A minibinder for a copper-binding protein

The target is a copper-binding protein from Pseudomonadota. Its site has two parts: a largely hydrophobic strand at the N-terminus, and a methionine-rich patch further along the chain, bordered by charged residues.

Target sequence: MKKMIVLIAALTLSAPLYAQPAAPAAAAASVMSDGVVRKIDTSTNKITLKHGPIANLDMPGMTMVFRVVSPTLLNNVKVGDTVKFRVEKINGAMTVMDIQPVK

Starting binder, 93 residues: SPERLVLEIPTGGYVMRFEFELDFDSEEEREKFKQKFQYIKWYLEKNPGGWERFEREQRELGYFDEEDMEILEEMRDEYERLYREYLRRLREQ

A model of the two together, with the target as the first chain:
């Protein structure tokens, strides 16, 4: 079991270079995002995606695990597919609402 | 061997800066945990002071299991300390 050691934790004033906050992206709930399927887990109805930015969540590109709104969505894709997908936060859970392969 | 990582979380005109030392058993574990760091950074940027809420959500979602949360315990303590300091500085302005 690995252990984390915090070496430094500090609070500093930020530069005003980023003083222009974007409006909340909540109005873009129907936006499709890009990704690549890394793993599919049908026993827990989850999918791991290496994705680009997700505009409606103001989320940068990363690799993470999502729930799916319906198990049948996992039948549309396979590991390695380039996909377009839509994600929403439902009861605190990041959930794929639609996903389609693109080639 | 131990690795030093830096995480910066913008918070209301301030930046919380963390430097960690973490020892991974494999490259696979290192990459998986770095992905989890990206999620925590995003979550706390969107939900300042929200570590307790993050923990409650992970009990339901399971992205971070109990072992992960145990590893993050020291970071949680330091984050909560810095957040209280942030609130104090806001009140003095």
């Amino acid at each position: 079991m690995k252990k984390m050691i915090v070496l430094i934790a500090a609070l500093t004033l930020s530069a005003p270079l980023y003083a222009q906050p974007a409006a909340p992206a909540a109005a873009a709930a129907s936006v499709m995002s890009d990704g690549v399927v890394r793993k599919i887990d049908t026993s827990t109805n989850k999918i791991t995606l290496k994705h680009g930015p997700i505009a409606n969540l103001d989320m940068p590109g990363m690799t993470m695990v999502f729930r799916v709104v319906s198990p049948t969505l996992l039948n549309n894709v396979k590991v390695g597919d380039t996909v377009k997908f839509r994600v929403e936060k439902i009861n605190g859970a990041m959930t794929v609402m639609d996903i389609q392969p693109v080639k | 061997s131990p690795e030093r990582l830096v995480l910066e979380i913008p918070t209301g005109g301030y930046v919380m800066r963390f430097e960690f030392e973490l020892d991974f058993d494999s490259e696979e574990e290192r990459e998986k945990f770095k992905q989890k760091f990206q999620y925590i950074k995003w979550y706390l940027e969107k939900n300042p002071g929200g570590w307790e809420r993050f923990e409650r959500e992970q009990r339901e979602l399971g992205y971070f299991d109990e072992e992960d949360m145990e590893i993050l315990e020291e970071m949680r303590d330091e984050y909560e300390r810095l957040y209280r300091e942030y609130l104090r500085r806001l009140r003095e302005q």

The binder pairs its second strand with the target's N-terminal strand and lays its third helix alongside. Its first two helices and the following loop meet the patch, around target residues L57 to R67 and K89 to M94. All structures and outcomes here are computed, not measured. Each mutant is made from the baseline, the best design so far, and compared with it.

F20E: predicted binding deteriorates against the baseline. Binder F20, on the second strand, rests against target M4 and V6, and with glutamate there the complex cannot be modelled reliably. A likely reason is the cost of taking a carboxylate out of water and placing it among nonpolar side chains.

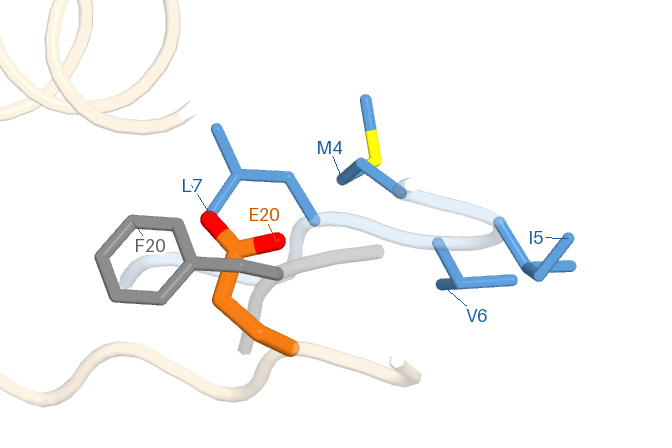
F20E beside target M4, I5, V6 and L7, with the old side chain gray, the new one orange and the target's residues blue. These views use one predicted model apiece and draw its polar contacts as dashes; some don't hold up in repeat predictions, and the text doesn't count them.

With V15S, the binder is expected to track the baseline closely. Serine keeps this strand position's backbone hydrogen bond to target T12 and trades packing against target S14 for a hydrogen bond. Strand pairing seems to matter more here than the side chain, and valine stays.

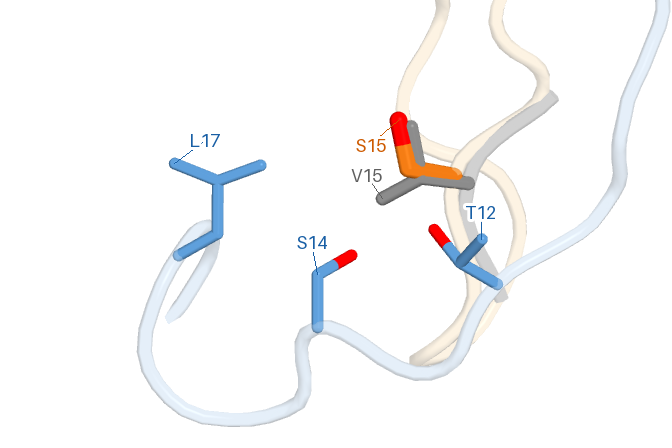
V15S with target T12, S14 and L17.

G62S seems neutral for predicted binding. Glycine and serine alike only graze target K46 from the loop after the second helix. Contacts appear elsewhere, including a salt bridge from binder D68 to target K2, but bring no net advantage, and the edit is set aside.

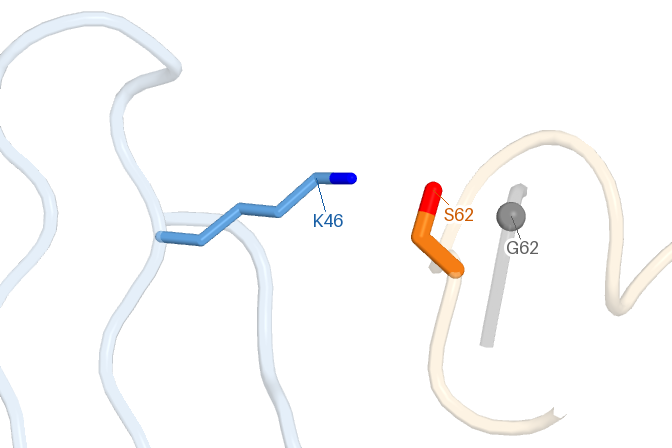
G62S near target K46.

The calculations indicate that D23Q is neutral toward complex formation. At the end of the second strand, aspartate hardly reaches target K2 and K3, whereas glutamine pairs its backbone with K3. Further along, binder E19 loses its backbone bond to target L7. Gains and losses may cancel, and the baseline stands.

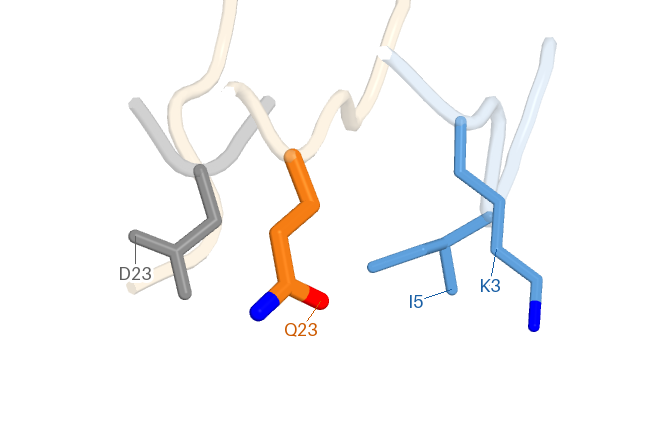
D23Q with target K3 and I5.

Y43Q: modelled binding falls below the baseline. The tyrosine, on the first helix, only brushes target K89, yet the mutant has no dependable placement on the target. The contacts do not explain this, though the ring may support the binder's own fold.

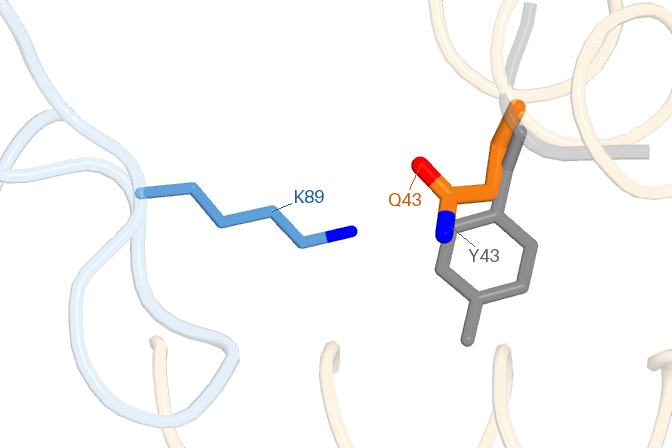
Y43Q near target K89.

A binder carrying L61S/I71T is predicted to underperform the baseline. Binder L61, on the second helix, makes a backbone hydrogen bond to target K46, and I71, on the third, lies against target K2. With both made smaller and polar, the docking becomes uncertain. Lost hydrophobic bulk is a plausible cause, but neither edit can be singled out.

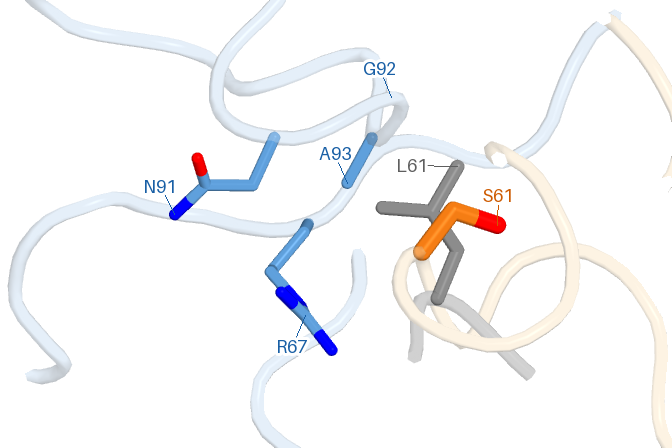
L61S with target R67, N91, G92 and A93.

Q38K appears to help predicted binding. Glutamine on the first helix scarcely meets target G61 and M62, while lysine settles against M62, probably using the hydrocarbon stretch of its long side chain. Elsewhere, binder D23 gains backbone pairing with target K3 and binder E67 a salt bridge to target K2, although the third helix gives up some contacts with target A9 and L11. This mutant becomes the baseline.

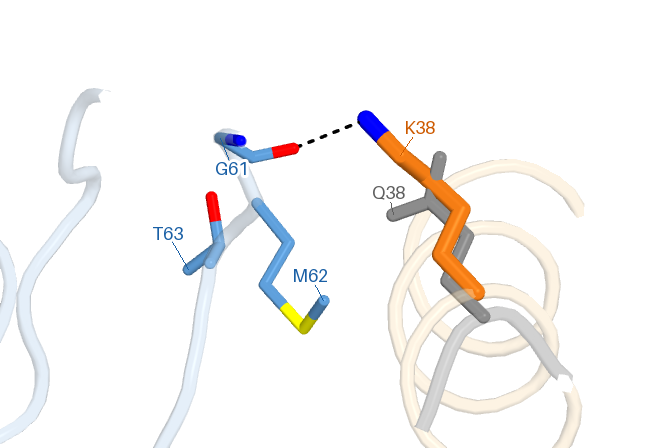
Q38K with target G61, M62 and T63.

By calculation, W42A strongly disfavors complex formation. Binder W42, on the first helix, nestles among target L57, M59, P60 and M94 and hydrogen-bonds to the backbone of L57 and D58. Alanine offers neither the broad indole surface nor its NH donor, which probably explains why no convincing complex emerges.

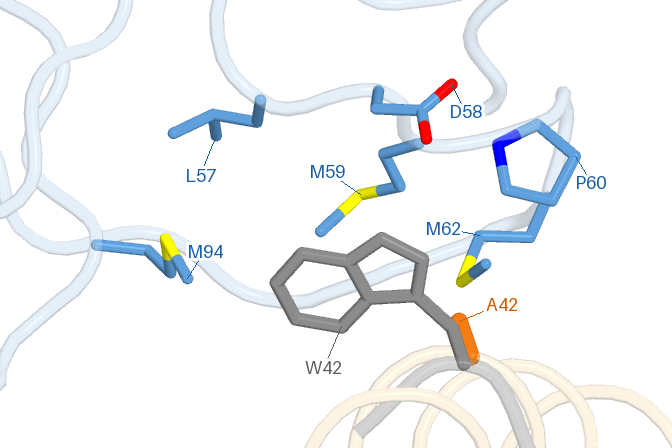
W42A, laid onto the earlier design's pose, with target L57, D58, M59, P60, M62 and M94.

W42M: predicted binding drops far below the baseline. Methionine is sizeable and hydrophobic, yet it too leaves the binder without a settled position. Nonpolar character alone thus seems insufficient around target L57 to P60, where the flat ring, its hydrogen bonding or both may be needed. Tryptophan stays.

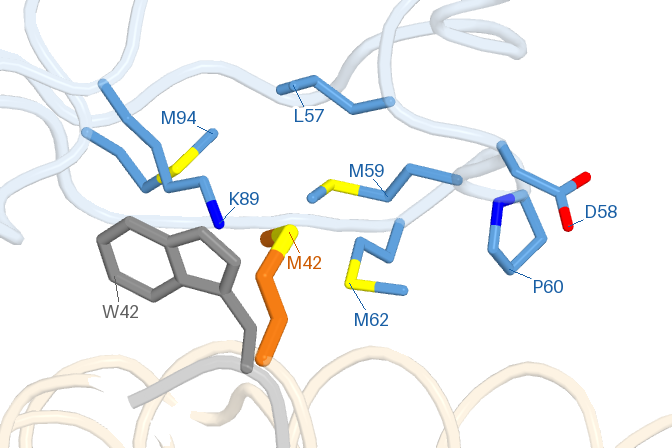
W42M with target L57, D58, M59, P60, M62, K89 and M94.

With Y39W in place, the binder is expected to fall short of the baseline. Binder Y39, on the first helix, sits against target M59, M62 and M64, whose sulfur-bearing chains are good partners for an aromatic ring. The mutant yields no trustworthy arrangement, suggesting that the larger ring does not fit this cluster.

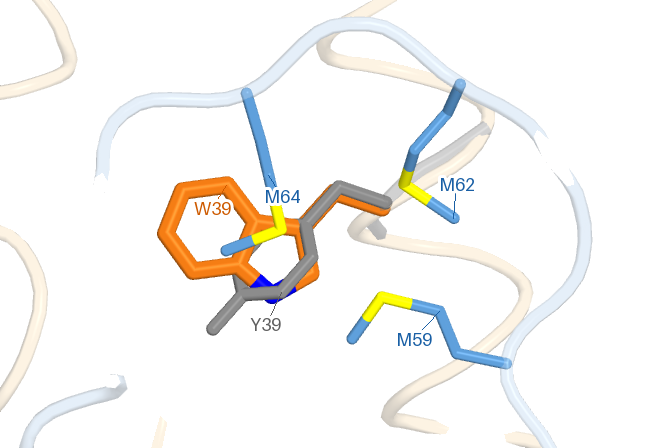
Y39W with target M59, M62 and M64.

K38Q/W51F seems to hurt predicted binding. The restored glutamine still lies against target M62, and binder position 51, on the second helix, has no lasting target contact with either ring, so the contacts reveal little. Undoing the favorable Q38K may account for the loss, but W51F is not tested alone. Neither edit is kept.

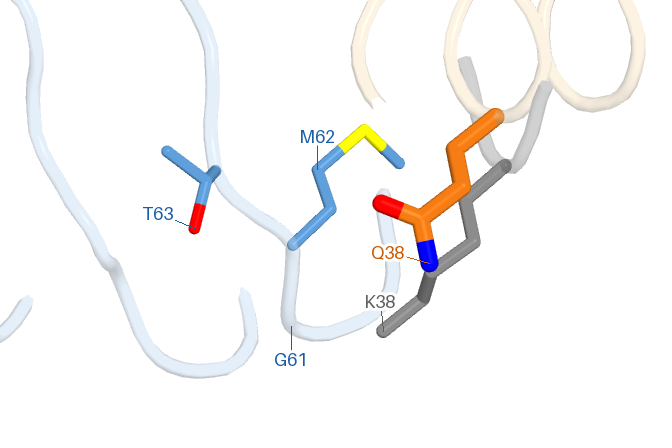
K38Q with target G61, M62 and T63.

The calculations indicate that Y63G/E78K disfavors complex formation. Binder Y63 reaches from its loop to cover target M64 and V65 and hydrogen-bond to the backbone of target T63, and glycine loses all of this. On the third helix, lysine at 78 keeps the glutamate's contact with target V6. The missing ring is the more visible change, though the charge reversal may also contribute.

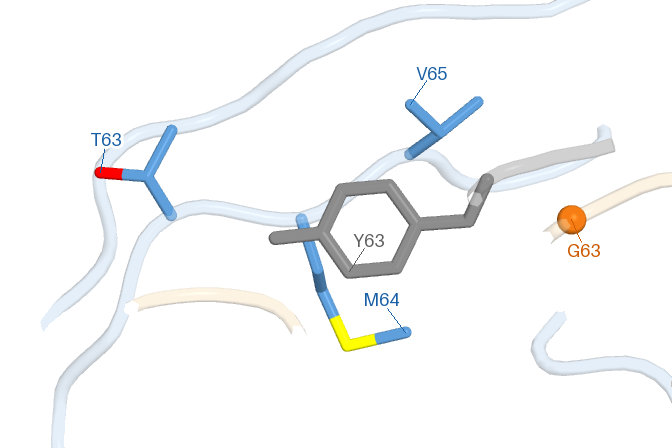
Y63G with target T63, M64 and V65.

E29N: computed binding holds steady against the baseline. The glutamate, on the first helix, is only marginally in touch with target K2, and asparagine makes no persistent contact. Binder E67 also loses its salt bridge to K2, which suggests that this ion pair is worth little. The edit is not adopted.

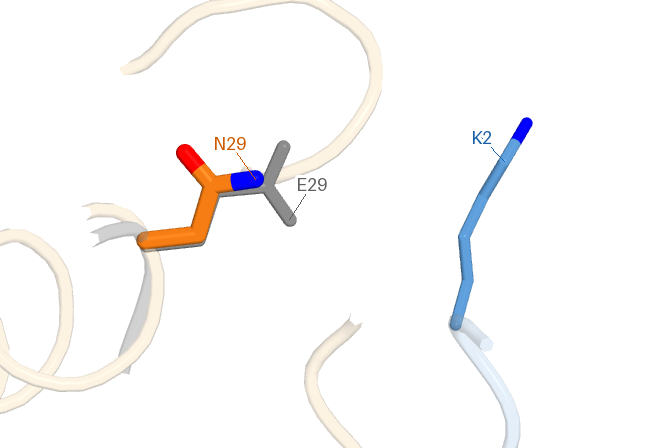
E29N near target K2.

A binder with V15T is predicted to stay level with the baseline. Threonine, branched like valine and well suited to a strand, preserves the pairing with target T12. It adds hydrogen bonding to target S14 while binder G13 loses a bond to that residue. The exchange looks even, and valine again remains.

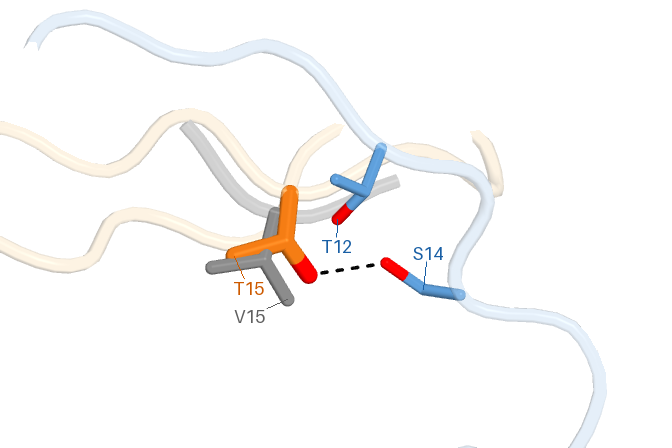
V15T with target T12 and S14.

Y63W appears to help predicted binding greatly. Tryptophan covers the same target residues as tyrosine, M64 and V65, and gives up the hydrogen bond to the backbone of target T63. With no new partner to explain the gain, a reasonable inference is that the broader ring covers this nonpolar surface more fully. Y63W joins Q38K in the baseline.

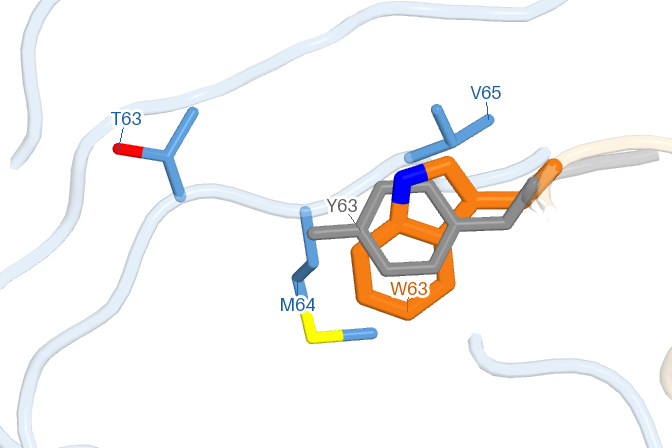
Y63W with target T63, M64 and V65.

In the calculations, L61M favors complex formation. Methionine retains leucine's packing and backbone hydrogen bond with target K46 and extends to target V65, F66 and R67. Its unbranched, flexible chain presumably reaches along the target strand where leucine cannot. The edit is carried forward.

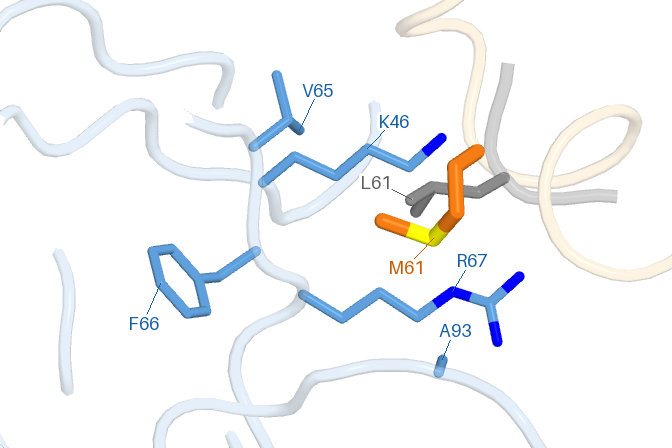
L61M with target K46, V65, F66, R67 and A93.

D23E: predicted binding is about the same as the baseline's. Aspartate only skims target M1 to K3, and glutamate forms a backbone hydrogen bond with K3. As with glutamine earlier, pairing at this end of the strand brings no evident benefit, so aspartate stays.

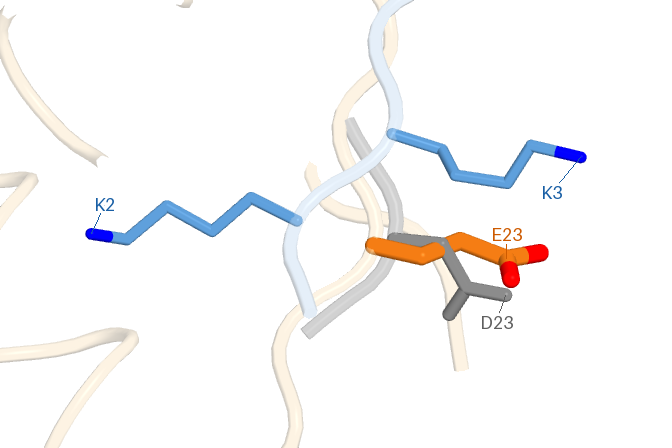
D23E with target K2 and K3.

With R17H/F20A, the binder is expected to roughly match the baseline. On the second strand, histidine loses arginine's backbone bond to target A10, and alanine gives up the packing against target M4 and V6. Binder E21 gains a backbone bond to target V6 as binder E19 loses its bond to target L7. The pair is not kept, but its tolerance suggests that F20E suffers more from the charge than from the missing ring.

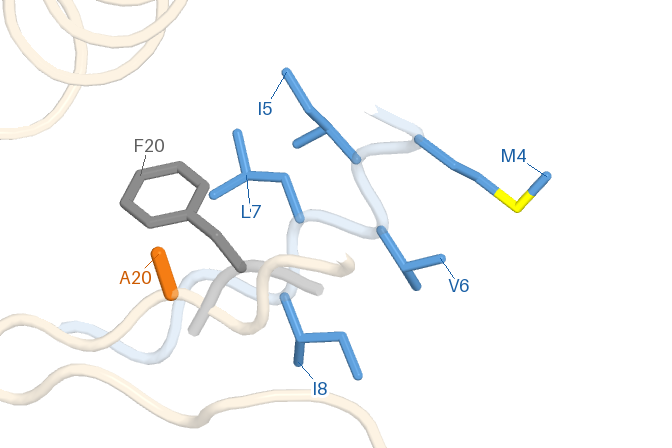
F20A with target M4, I5, V6, L7 and I8.

F20M/F37M seems to improve predicted binding. Binder M20 stays against target M4 but leaves V6, while position 37, on the first helix, has no regular target contact before or after. Nearby packing shifts, with binder P2 and E21 meeting target I5 and binder F18 meeting target L7, as binder E19 loses some contacts. The gain could come from the strand interface or from within the binder, so neither edit takes sole credit. Both are kept.

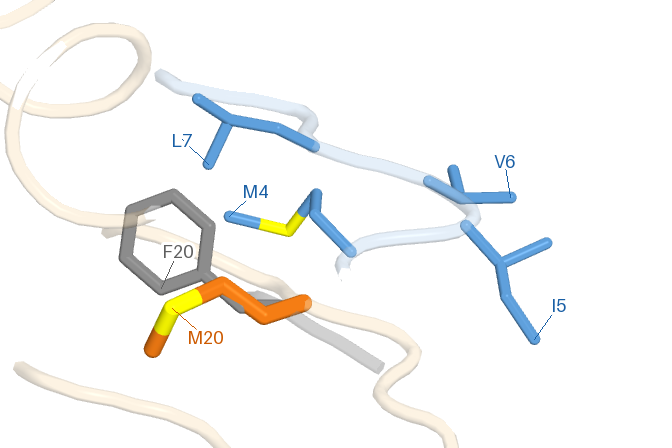
F20M with target M4, I5, V6 and L7.

The best design of the series is F20M/F37M/Q38K/L61M/Y63W. Its predicted binding is far better than that of the starting binder, and its interface is modelled with confidence.

Final sequence: SPERLVLEIPTGGYVMRFEMELDFDSEEEREKFKQKMKYIKWYLEKNPGGWERFEREQREMGWFDEEDMEILEEMRDEYERLYREYLRRLREQ

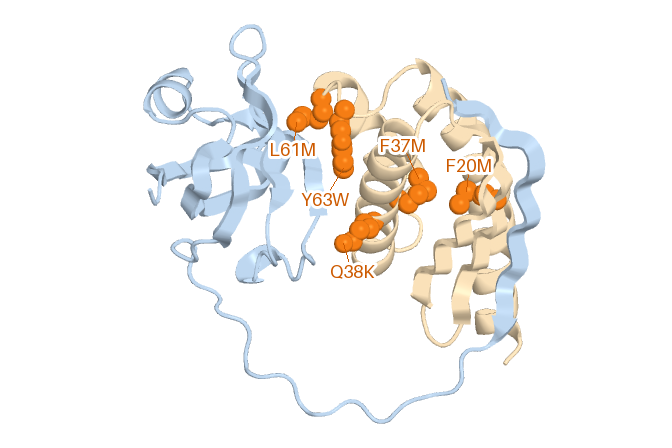
The whole final complex, with the target pale blue, the binder pale orange and the side chains that differ from the start as orange spheres.

The predictions favor a binder that pairs with the target's N-terminal strand and covers the methionine-rich patch with well-fitted side chains. At the patch, they favor tryptophan at binder positions 42 and 63, tyrosine at 39, and long, flexible chains at 38 and 61, lysine and methionine respectively. Along the second strand, the backbone appears to do much of the work: position 15 accepts small polar residues, 23 accepts an acid or an amide, and 20 suits a nonpolar side chain, with methionine doing best when accompanied by methionine at 37.

The predictions argue against replacing binder W42, enlarging Y39, putting glutamate at 20 or exchanging Y43 for glutamine. On the weaker evidence of paired edits, they also discourage small polar residues at 61 and 71, and glycine at 63 with lysine at 78. Extra hydrogen bonds and salt bridges at the margins make little difference by themselves, and the clearest predicted gains come from side chains that lie against the target between M62 and R67.